# Designing an antibody Fv against dihydrolipoamide acyltransferase

Target, dihydrolipoamide acyltransferase from Actinomycetota (possibly a single domain): MGTSDPPIDVRIPHSGLVEEAVVLEWLVDDGQVVEAGVRLVVIELEKINLEIESPASGRIVILVPASDTEVVVGTTIAQIYA

Starting heavy and light chains, each numbered sequentially: VH: DVQLQESGPSLVKPSQTLSLTCSVTGDSVSRAAWSWIRKFPGNRLEYMGYVLSSGRTGYNPSLKSRISITRDTSKNQYYLDLNSVTTEDTATYYCANYLLTYWGQGTLVTVSA VL: DIVLTQSPATLSVTPGNSVSLSCRASQSVSTRLHWYQQKSHESPRLLIKAAKTAESGIPSRFSGSGSGTDFTLSINSVETEDFGMYFCQQSYSSLKTFGGGTKLEIK

Co-folded model of the target and the binder:
Amino acid sequence: MGTSDPPIDVRIPHSGLVEEAVVLEWLVDDGQVVEAGVRLVVIELEKINLEIESPASGRIVILVPASDTEVVVGTTIAQIYA
Amino acid sequence: DVQLQESGPSLVKPSQTLSLTCSVTGDSVSRAAWSWIRKFPGNRLEYMGYVLSSGRTGYNPSLKSRISITRDTSKNQYYLDLNSVTTEDTATYYCANYLLTYWGQGTLVTVSA
Amino acid sequence: DIVLTQSPATLSVTPGNSVSLSCRASQSVSTRLHWYQQKSHESPRLLIKAAKTAESGIPSRFSGSGSGTDFTLSINSVETEDFGMYFCQQSYSSLKTFGGGTKLEIK
């Protein structure tokens, strides 16, 4: 298996002054092959719900499960492997 | 701009299956999550169920044995099937996205002998 | 199943007066409670998301408050265009539920 590119991170976006978000619900399955632009997850940021789109096509590995726990903004919550 | 449009019969007989189509433009059915909602006479809203980006579905327990939500990526449509209808299923049916920020115009379905 | 109870069922108001609509949840929904307006022959329109955040384009006379189980939609100085149905909706569960609605009508 030759050299592989590093995975592409799916991160909680920075938004203004907010330092924490909640991963509310994954809309895809761990290990699923996704296309770029697929809505992956609903997060709560600044008291509103946002859907995060996949930045790339590939197999998703979910790193942060949905819960009521706050997660620091900028955290990698999943990775996409080409 | 995302637009949703319901289509299907306006009249269904009791015991039959109510089948509706939601046509989506401005977004891909396979890349997002989607919902069906209905409004009864008397203005009560009921969330019927969803299909996620994964294709996984979830249904209102009151409808679980009768409801099916499916999608057809090639037509960019998703569907509602409600089996064994009665007059109590008379309602205006809406399709919407998962977050309920975009709604179709609604279609009235009457269940009558 | 998360039950949302709205009160009053009907609210009669003279334009220019202010009103408050109540929504109570059977269990905590945190701030994941949303408010919709529905006028006759129209689809529901999102007004307030996440208890207190107004949707883009919503007049400033609409505001929301609350968390947990008790929520309020306030309309300051009701205008004639505001008459219609108002629903709360929780998204704490992926299987969402709506309140029974409050009809806002002219006095």

Every structure here is a computed model, and every binding outcome is a prediction rather than a measurement.

## Heavy CDR-H1 and the light-chain loops

Problem: Does heavy Arg31 to Ser do anything to predicted binding?

Solution: Yes, it weakens it greatly. In CDR-H1, Arg31 lies against target Gly37 and Val38. Serine keeps Val38 and the backbone hydrogen bond to target Arg39, but seems too small to cover Gly37. The starting sequence remains the working design.

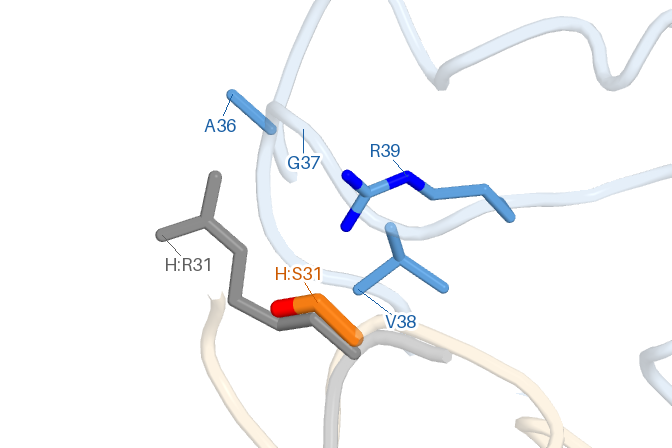
Heavy Arg31 to Ser near target Gly37, Val38 and Arg39, with the old side chain gray, the new one orange and target residues blue. Throughout, dashed lines are the polar contacts of just the one model drawn; a bond that most other predictions lack is treated as absent in the text.

Problem: True or false: with light Ala50 to Tyr, the binder is predicted to bind less well than the working design.

Solution: False; it is predicted to bind better, and the mutation stays. This CDR-L2 alanine touches target Lys47 and Ile48. Tyrosine instead rests on target Leu24, Val42 and Asn49 and hydrogen-bonds to Glu25, so its ring and hydroxyl seem to suit a partly greasy, partly acidic patch. The pose also shifts, with heavy Ser53 trading its hydrogen bond to target Leu27 for one to Gln32, so the gain may not be purely local.

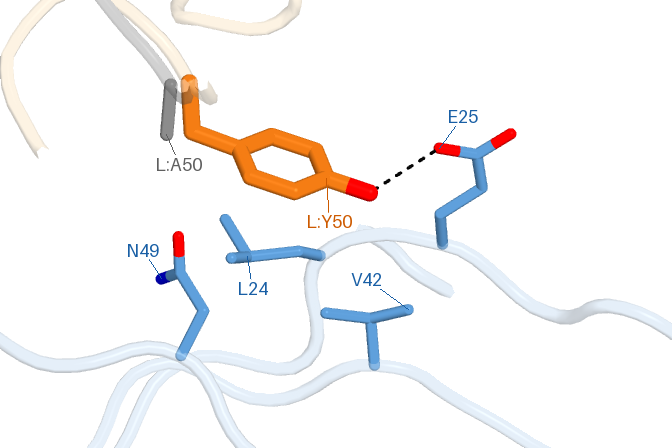
Light Ala50 to Tyr among target Leu24, Glu25, Val42 and Asn49, with the old binder overlaid on the new pose.

Problem: Is heavy Arg31 to Val with light Ser94 to Lys worth synthesizing for tighter binding?

Solution: Likely yes: predicted binding improves, and both mutations are kept. Valine preserves the contacts with target Gly37, Val38 and Arg39 while removing a positive charge near Arg39. In CDR-L3, lysine grazes target Trp26, Val28 and Asp29, where serine has no steady contact. Either mutation could be responsible.

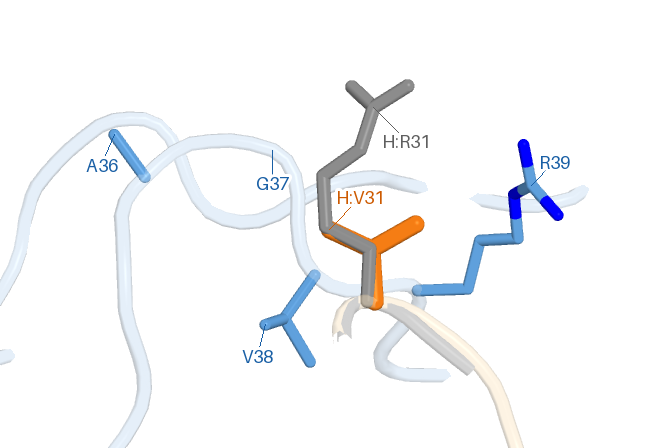
Heavy Arg31 to Val beside target Gly37, Val38 and Arg39.

## The CDR3 loops and their surroundings

Problem: Assume heavy Leu99 to Ile and light Lys96 to Arg are introduced. Is binding predicted to drop?

Solution: Yes, and neither is kept. In CDR-H3, Leu99 nestles against target Leu27 and Val42, which isoleucine only brushes. In CDR-L3, Arg96 turns a faint contact with target Glu25 into a salt bridge, and light Lys94 pairs with target Asp29. Looser packing may outweigh these gains.

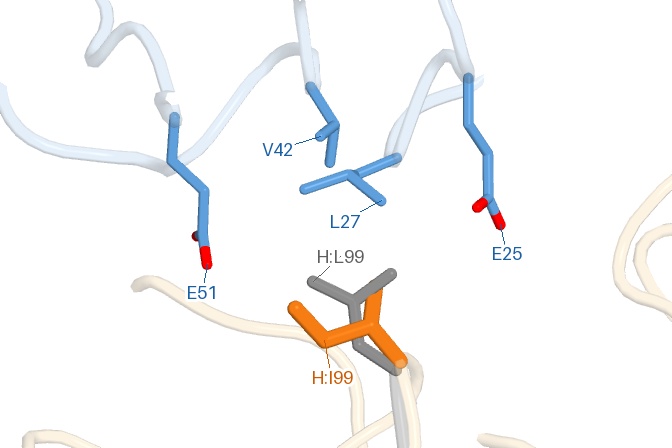
Heavy Leu99 to Ile near target Glu25, Leu27, Val42 and Glu51.

Problem: Does heavy Val31 to Leu with light Lys96 to Arg change predicted binding at all?

Solution: Not really, so the working design stands. Leucine keeps valine's contacts and also reaches target Glu35. The salt bridges to target Glu25 and Asp29 appear again, but added contacts need not bring a net benefit.

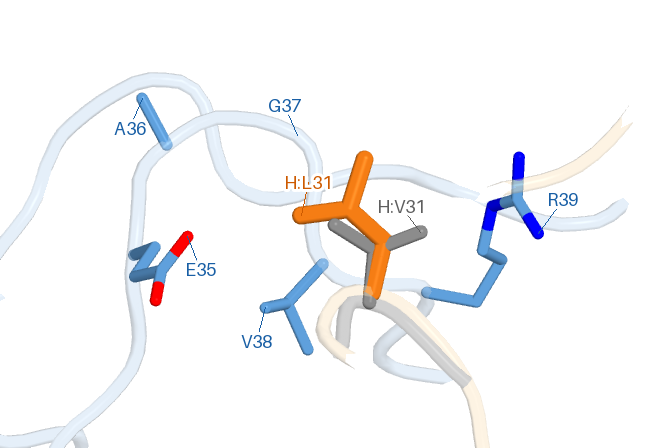
Heavy Val31 to Leu alongside target Glu35, Gly37, Val38 and Arg39.

Problem: True or false: light Tyr50 to His leaves the binder with weaker predicted binding.

Solution: True, much weaker, so tyrosine stays. Histidine touches target Glu44 and hydrogen-bonds to Asn49, but gives up Leu24, Val42 and Glu25. Light Ser91 also loses its hydrogen bond to target Glu25. The smaller, more polar ring apparently cannot span this patch.

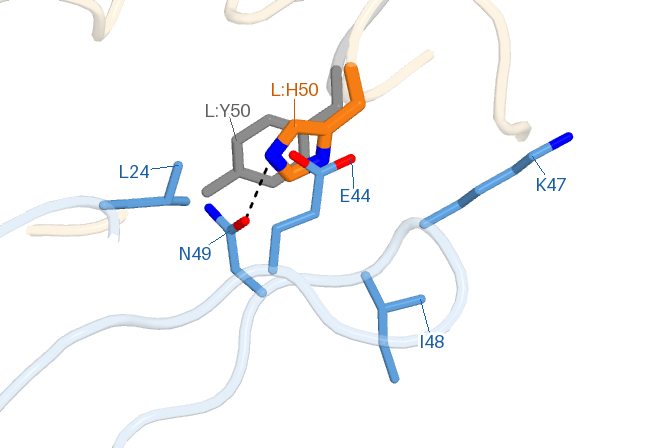
Light Tyr50 to His near target Leu24, Glu44 and Asn49, with the old binder overlaid on the new pose.

Problem: Is heavy Thr101 to Glu worth making if the goal is tighter binding?

Solution: Probably not; predicted binding looks unchanged, and the mutation is set aside. This CDR-H3 threonine has no steady target contact. Glutamate brings a like charge near target Glu51, with little apparent cost.

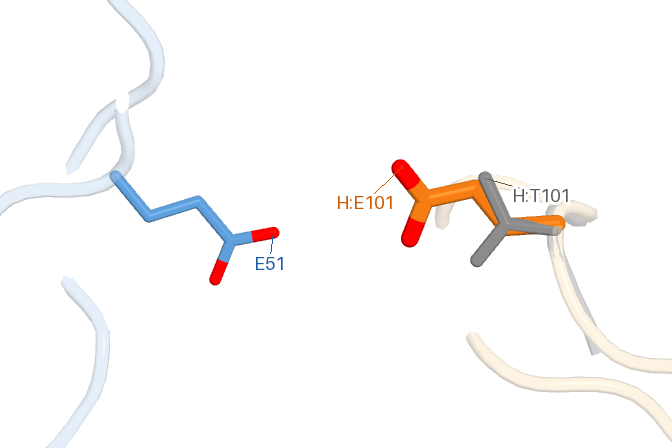
Heavy Thr101 to Glu near target Glu51.

Problem: Suppose heavy Ala32 to Ser and light Glu55 to His are introduced. Is binding expected to fall?

Solution: No, it is expected to stay level, and neither is adopted. In CDR-H1, serine turns a glancing contact with target Arg39 into a hydrogen bond, which may merely replace one to water. Neither residue at light position 55, in CDR-L2, steadily touches the target.

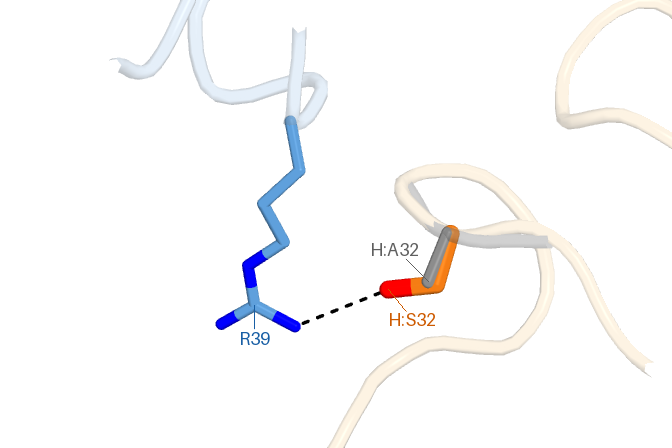
Heavy Ala32 to Ser beside target Arg39.

## Charged and hydrophobic contacts of the heavy chain

Problem: Does heavy Arg56 to Tyr with heavy Leu99 to Met affect predicted binding?

Solution: Yes, it weakens it sharply, and the variant is dropped. Tyrosine cannot reproduce the salt bridge from CDR-H2 Arg56 to target Asp29, while methionine puts a more flexible chain at the Leu27 and Val42 site. No reliable pose emerges, so these explanations are tentative.

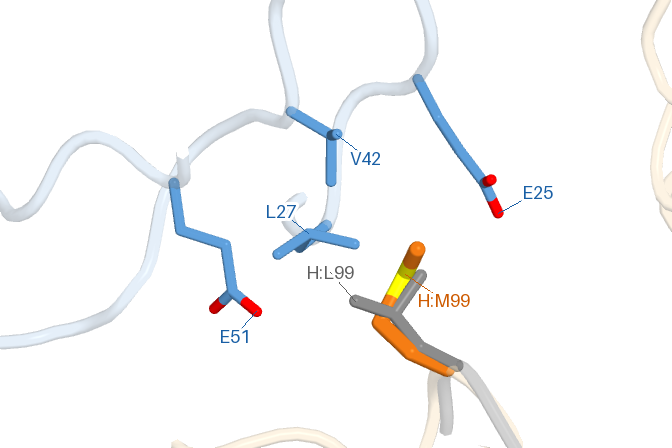
Heavy Leu99 to Met near target Leu27 and Val42, with the variant overlaid on the working design's pose.

Problem: True or false: heavy Leu99 to Phe with light Ser30 to Val is predicted to bind less well than the working design.

Solution: True, by a wide margin, and both are discarded. Phenylalanine may be too bulky against target Leu27 and Val42. In CDR-L1, valine replaces a polar residue that skims target Asp68. The variant's placement is uncertain, and neither mutation can be singled out.

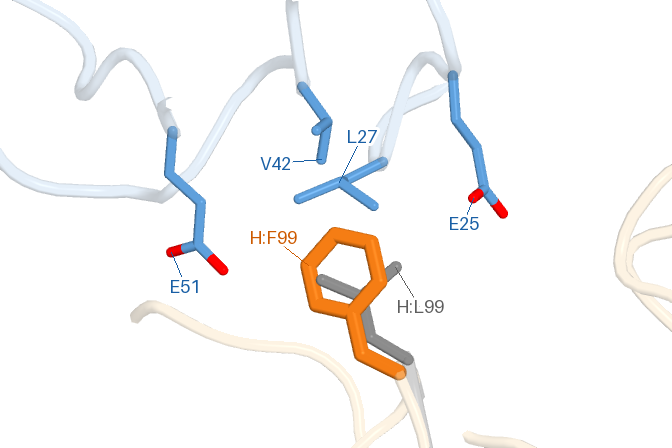
Heavy Leu99 to Phe near target Glu25, Leu27, Val42 and Glu51.

Problem: Is heavy Asp27 to Ser worth synthesizing for higher affinity?

Solution: No, predicted binding is far worse, so aspartate stays. In CDR-H1, Asp27 forms a salt bridge with target Arg39, which serine scarcely reaches. Heavy Arg56 also loses its packing against target Asp29. This single mutation suggests that the charge pair with Arg39 is an anchor.

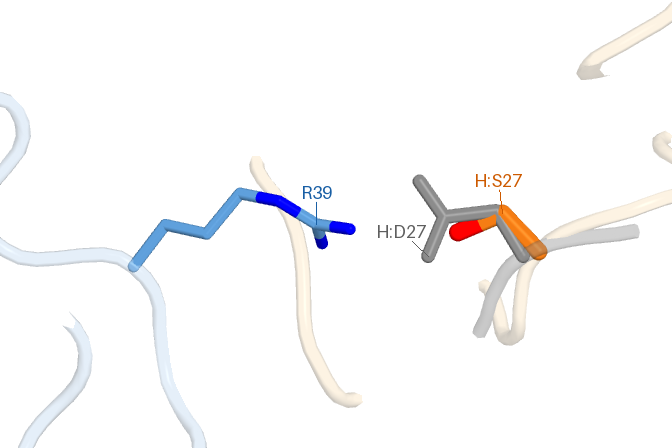
Heavy Asp27 to Ser beside target Arg39.

Problem: Assume heavy Ser54 to Ala and heavy Leu99 to Ile are made together. Is binding predicted to drop?

Solution: Yes, and the working design is retained. In CDR-H2, alanine still rests on target Gln32, but Ile99 again makes only faint contact. Heavy Leu52 and Ser53 gain contacts with target Leu27, while hydrogen bonds from heavy Ser53 to target Gln32 and light Tyr50 to target Glu25 disappear. The cost may be spread across this rearrangement.

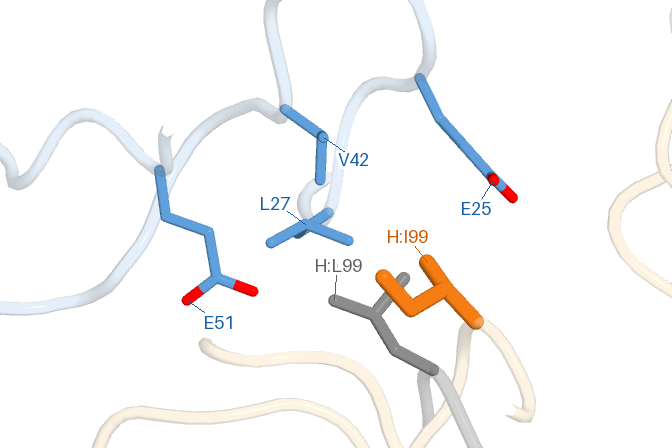
Heavy Leu99 to Ile among target Glu25, Leu27, Val42 and Glu51.

## Around target Glu25, Leu27 and Asp29

Problem: Does heavy Leu100 to Gly with light Lys96 to Arg do anything to predicted binding?

Solution: Yes, it strengthens it, and both join the working design. Arg96 forms its salt bridge to target Glu25, which also gains a hydrogen bond from heavy Tyr98 and packing from light Tyr50. Heavy position 100 has no steady target contact before or after, though glycine may let CDR-H3 settle differently. Arg96 brings no net gain in the earlier pairings, so the combination may be what matters.

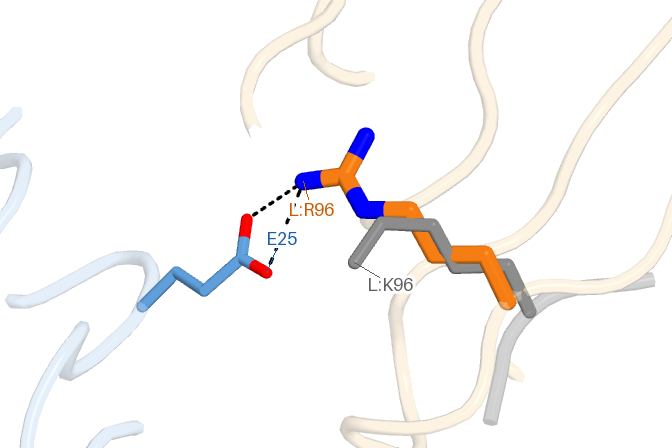
Light Lys96 to Arg beside target Glu25.

Problem: True or false: heavy Arg56 to Tyr with light Tyr50 to Ile lowers predicted binding.

Solution: True, severely, and neither is kept. The pair removes the charge that partners target Asp29, along with the ring and hydroxyl that engage target Leu24, Glu25, Val42 and Asn49. Either loss could matter, and no dependable pose shows what replaces them.

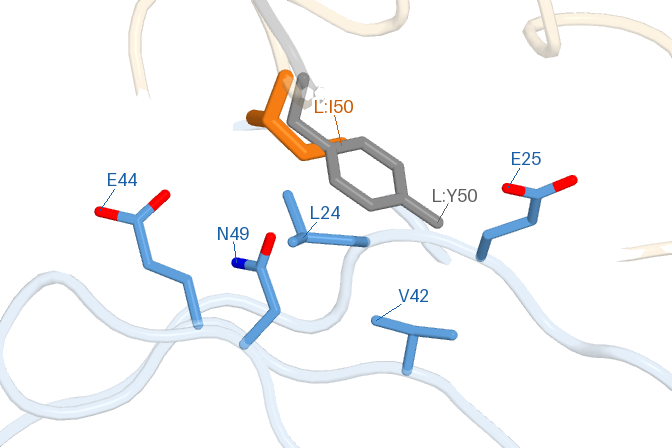
Light Tyr50 to Ile near target Leu24, Glu25, Val42 and Asn49, with the variant overlaid on the working design's pose.

Problem: Is heavy Asp27 to Lys with heavy Tyr98 to His worth making for tighter binding?

Solution: No, it is predicted to bind far worse and is set aside. Lysine would face target Arg39 with a like charge. In CDR-H3, histidine replaces a larger ring that lies on target Leu27 and hydrogen-bonds to Glu25. Given the Ser27 result, the charge reversal is a plausible cause, but the pose is too uncertain to confirm it.

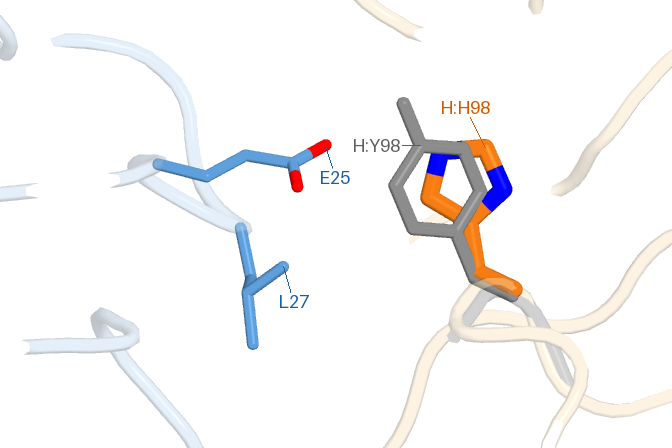
Heavy Tyr98 to His near target Glu25 and Leu27, with the variant overlaid on the working design's pose.

Problem: Suppose heavy Leu99 to Ile is now introduced alone. Is binding predicted to drop?

Solution: No, it is predicted to stay level, and leucine is retained. Leucine now touches target Leu27, Val42 and Glu51, while isoleucine holds only Leu27. Isoleucine is thus tolerated in this background, so the earlier losses cannot be pinned on it alone.

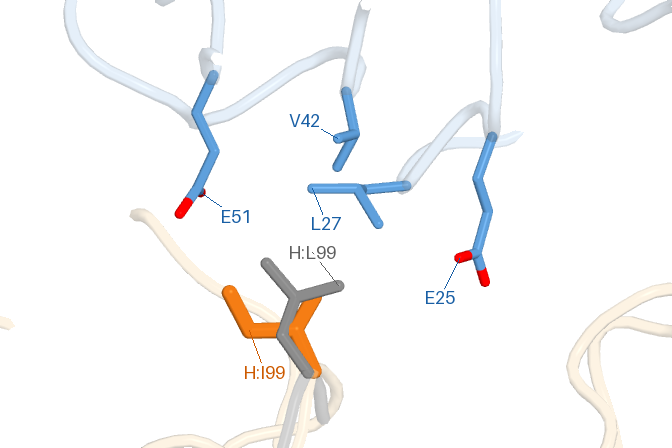
Heavy Leu99 to Ile beside target Leu27, Val42 and Glu51.

Problem: Does heavy Ser54 to Lys with heavy Arg56 to Pro alter predicted binding?

Solution: Yes, it weakens it greatly, and both are dropped. Lysine puts a long chain where serine meets target Gln32. Proline removes the charge paired with target Asp29 and may distort CDR-H2. The complex cannot be modeled with confidence, so the cause remains open.

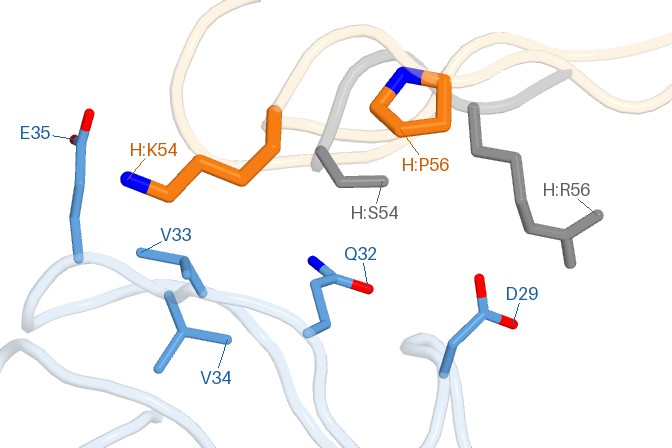
Heavy Ser54 to Lys and Arg56 to Pro near target Asp29 and Gln32, with the variant overlaid on the working design's pose.

Problem: True or false: with heavy Tyr98 to Phe, the binder is predicted to bind less well.

Solution: False; it is predicted to bind about as well, and tyrosine stays. Phenylalanine keeps the contact with target Leu27 but loses the hydrogen bond to Glu25, and light Tyr50 no longer presses against Glu25. The hydroxyl at heavy position 98 seems dispensable.

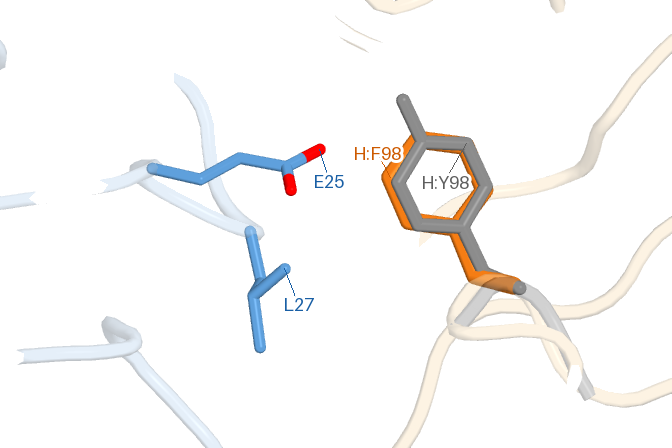
Heavy Tyr98 to Phe beside target Glu25 and Leu27.

## The whole interface

The best design carries heavy Arg31 to Val and Leu100 to Gly, with light Ala50 to Tyr, Ser94 to Lys and Lys96 to Arg. It is predicted to bind far better than the start, with a confidently modeled interface.

Its sequence: VH: DVQLQESGPSLVKPSQTLSLTCSVTGDSVSVAAWSWIRKFPGNRLEYMGYVLSSGRTGYNPSLKSRISITRDTSKNQYYLDLNSVTTEDTATYYCANYLGTYWGQGTLVTVSA VL: DIVLTQSPATLSVTPGNSVSLSCRASQSVSTRLHWYQQKSHESPRLLIKYAKTAESGIPSRFSGSGSGTDFTLSINSVETEDFGMYFCQQSYSKLRTFGGGTKLEIK

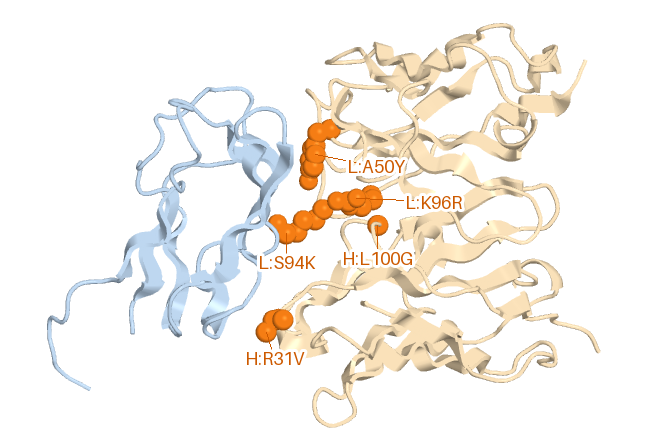
The final complex, with the target pale blue, the binder pale orange and side chains that differ from the start as orange spheres.

The predictions favor tyrosine at light 50, covering target Leu24 and Val42 and hydrogen-bonding to Glu25, and an acid at heavy 27 facing target Arg39. Single mutations support both. They also favor a nonpolar side chain such as valine at heavy 31 over target Gly37 and Val38, Tyr or Phe at heavy 98 and Leu at heavy 99 against target Leu27, and light Arg96 at target Glu25 when combined with heavy Gly100.

Heavy Arg56, paired with target Asp29, looks worth keeping, though it is never changed alone. Light Arg32 and Lys52 form modeled salt bridges with target Asp68 and Glu44 but are untested, and light Lys94 hydrogen-bonds to the backbone of target Trp26.

The predictions argue against serine at heavy 31, histidine at light 50 and removing the acid at heavy 27. Less certainly, they disfavor replacing heavy Arg56 or putting Met or Phe at heavy 99.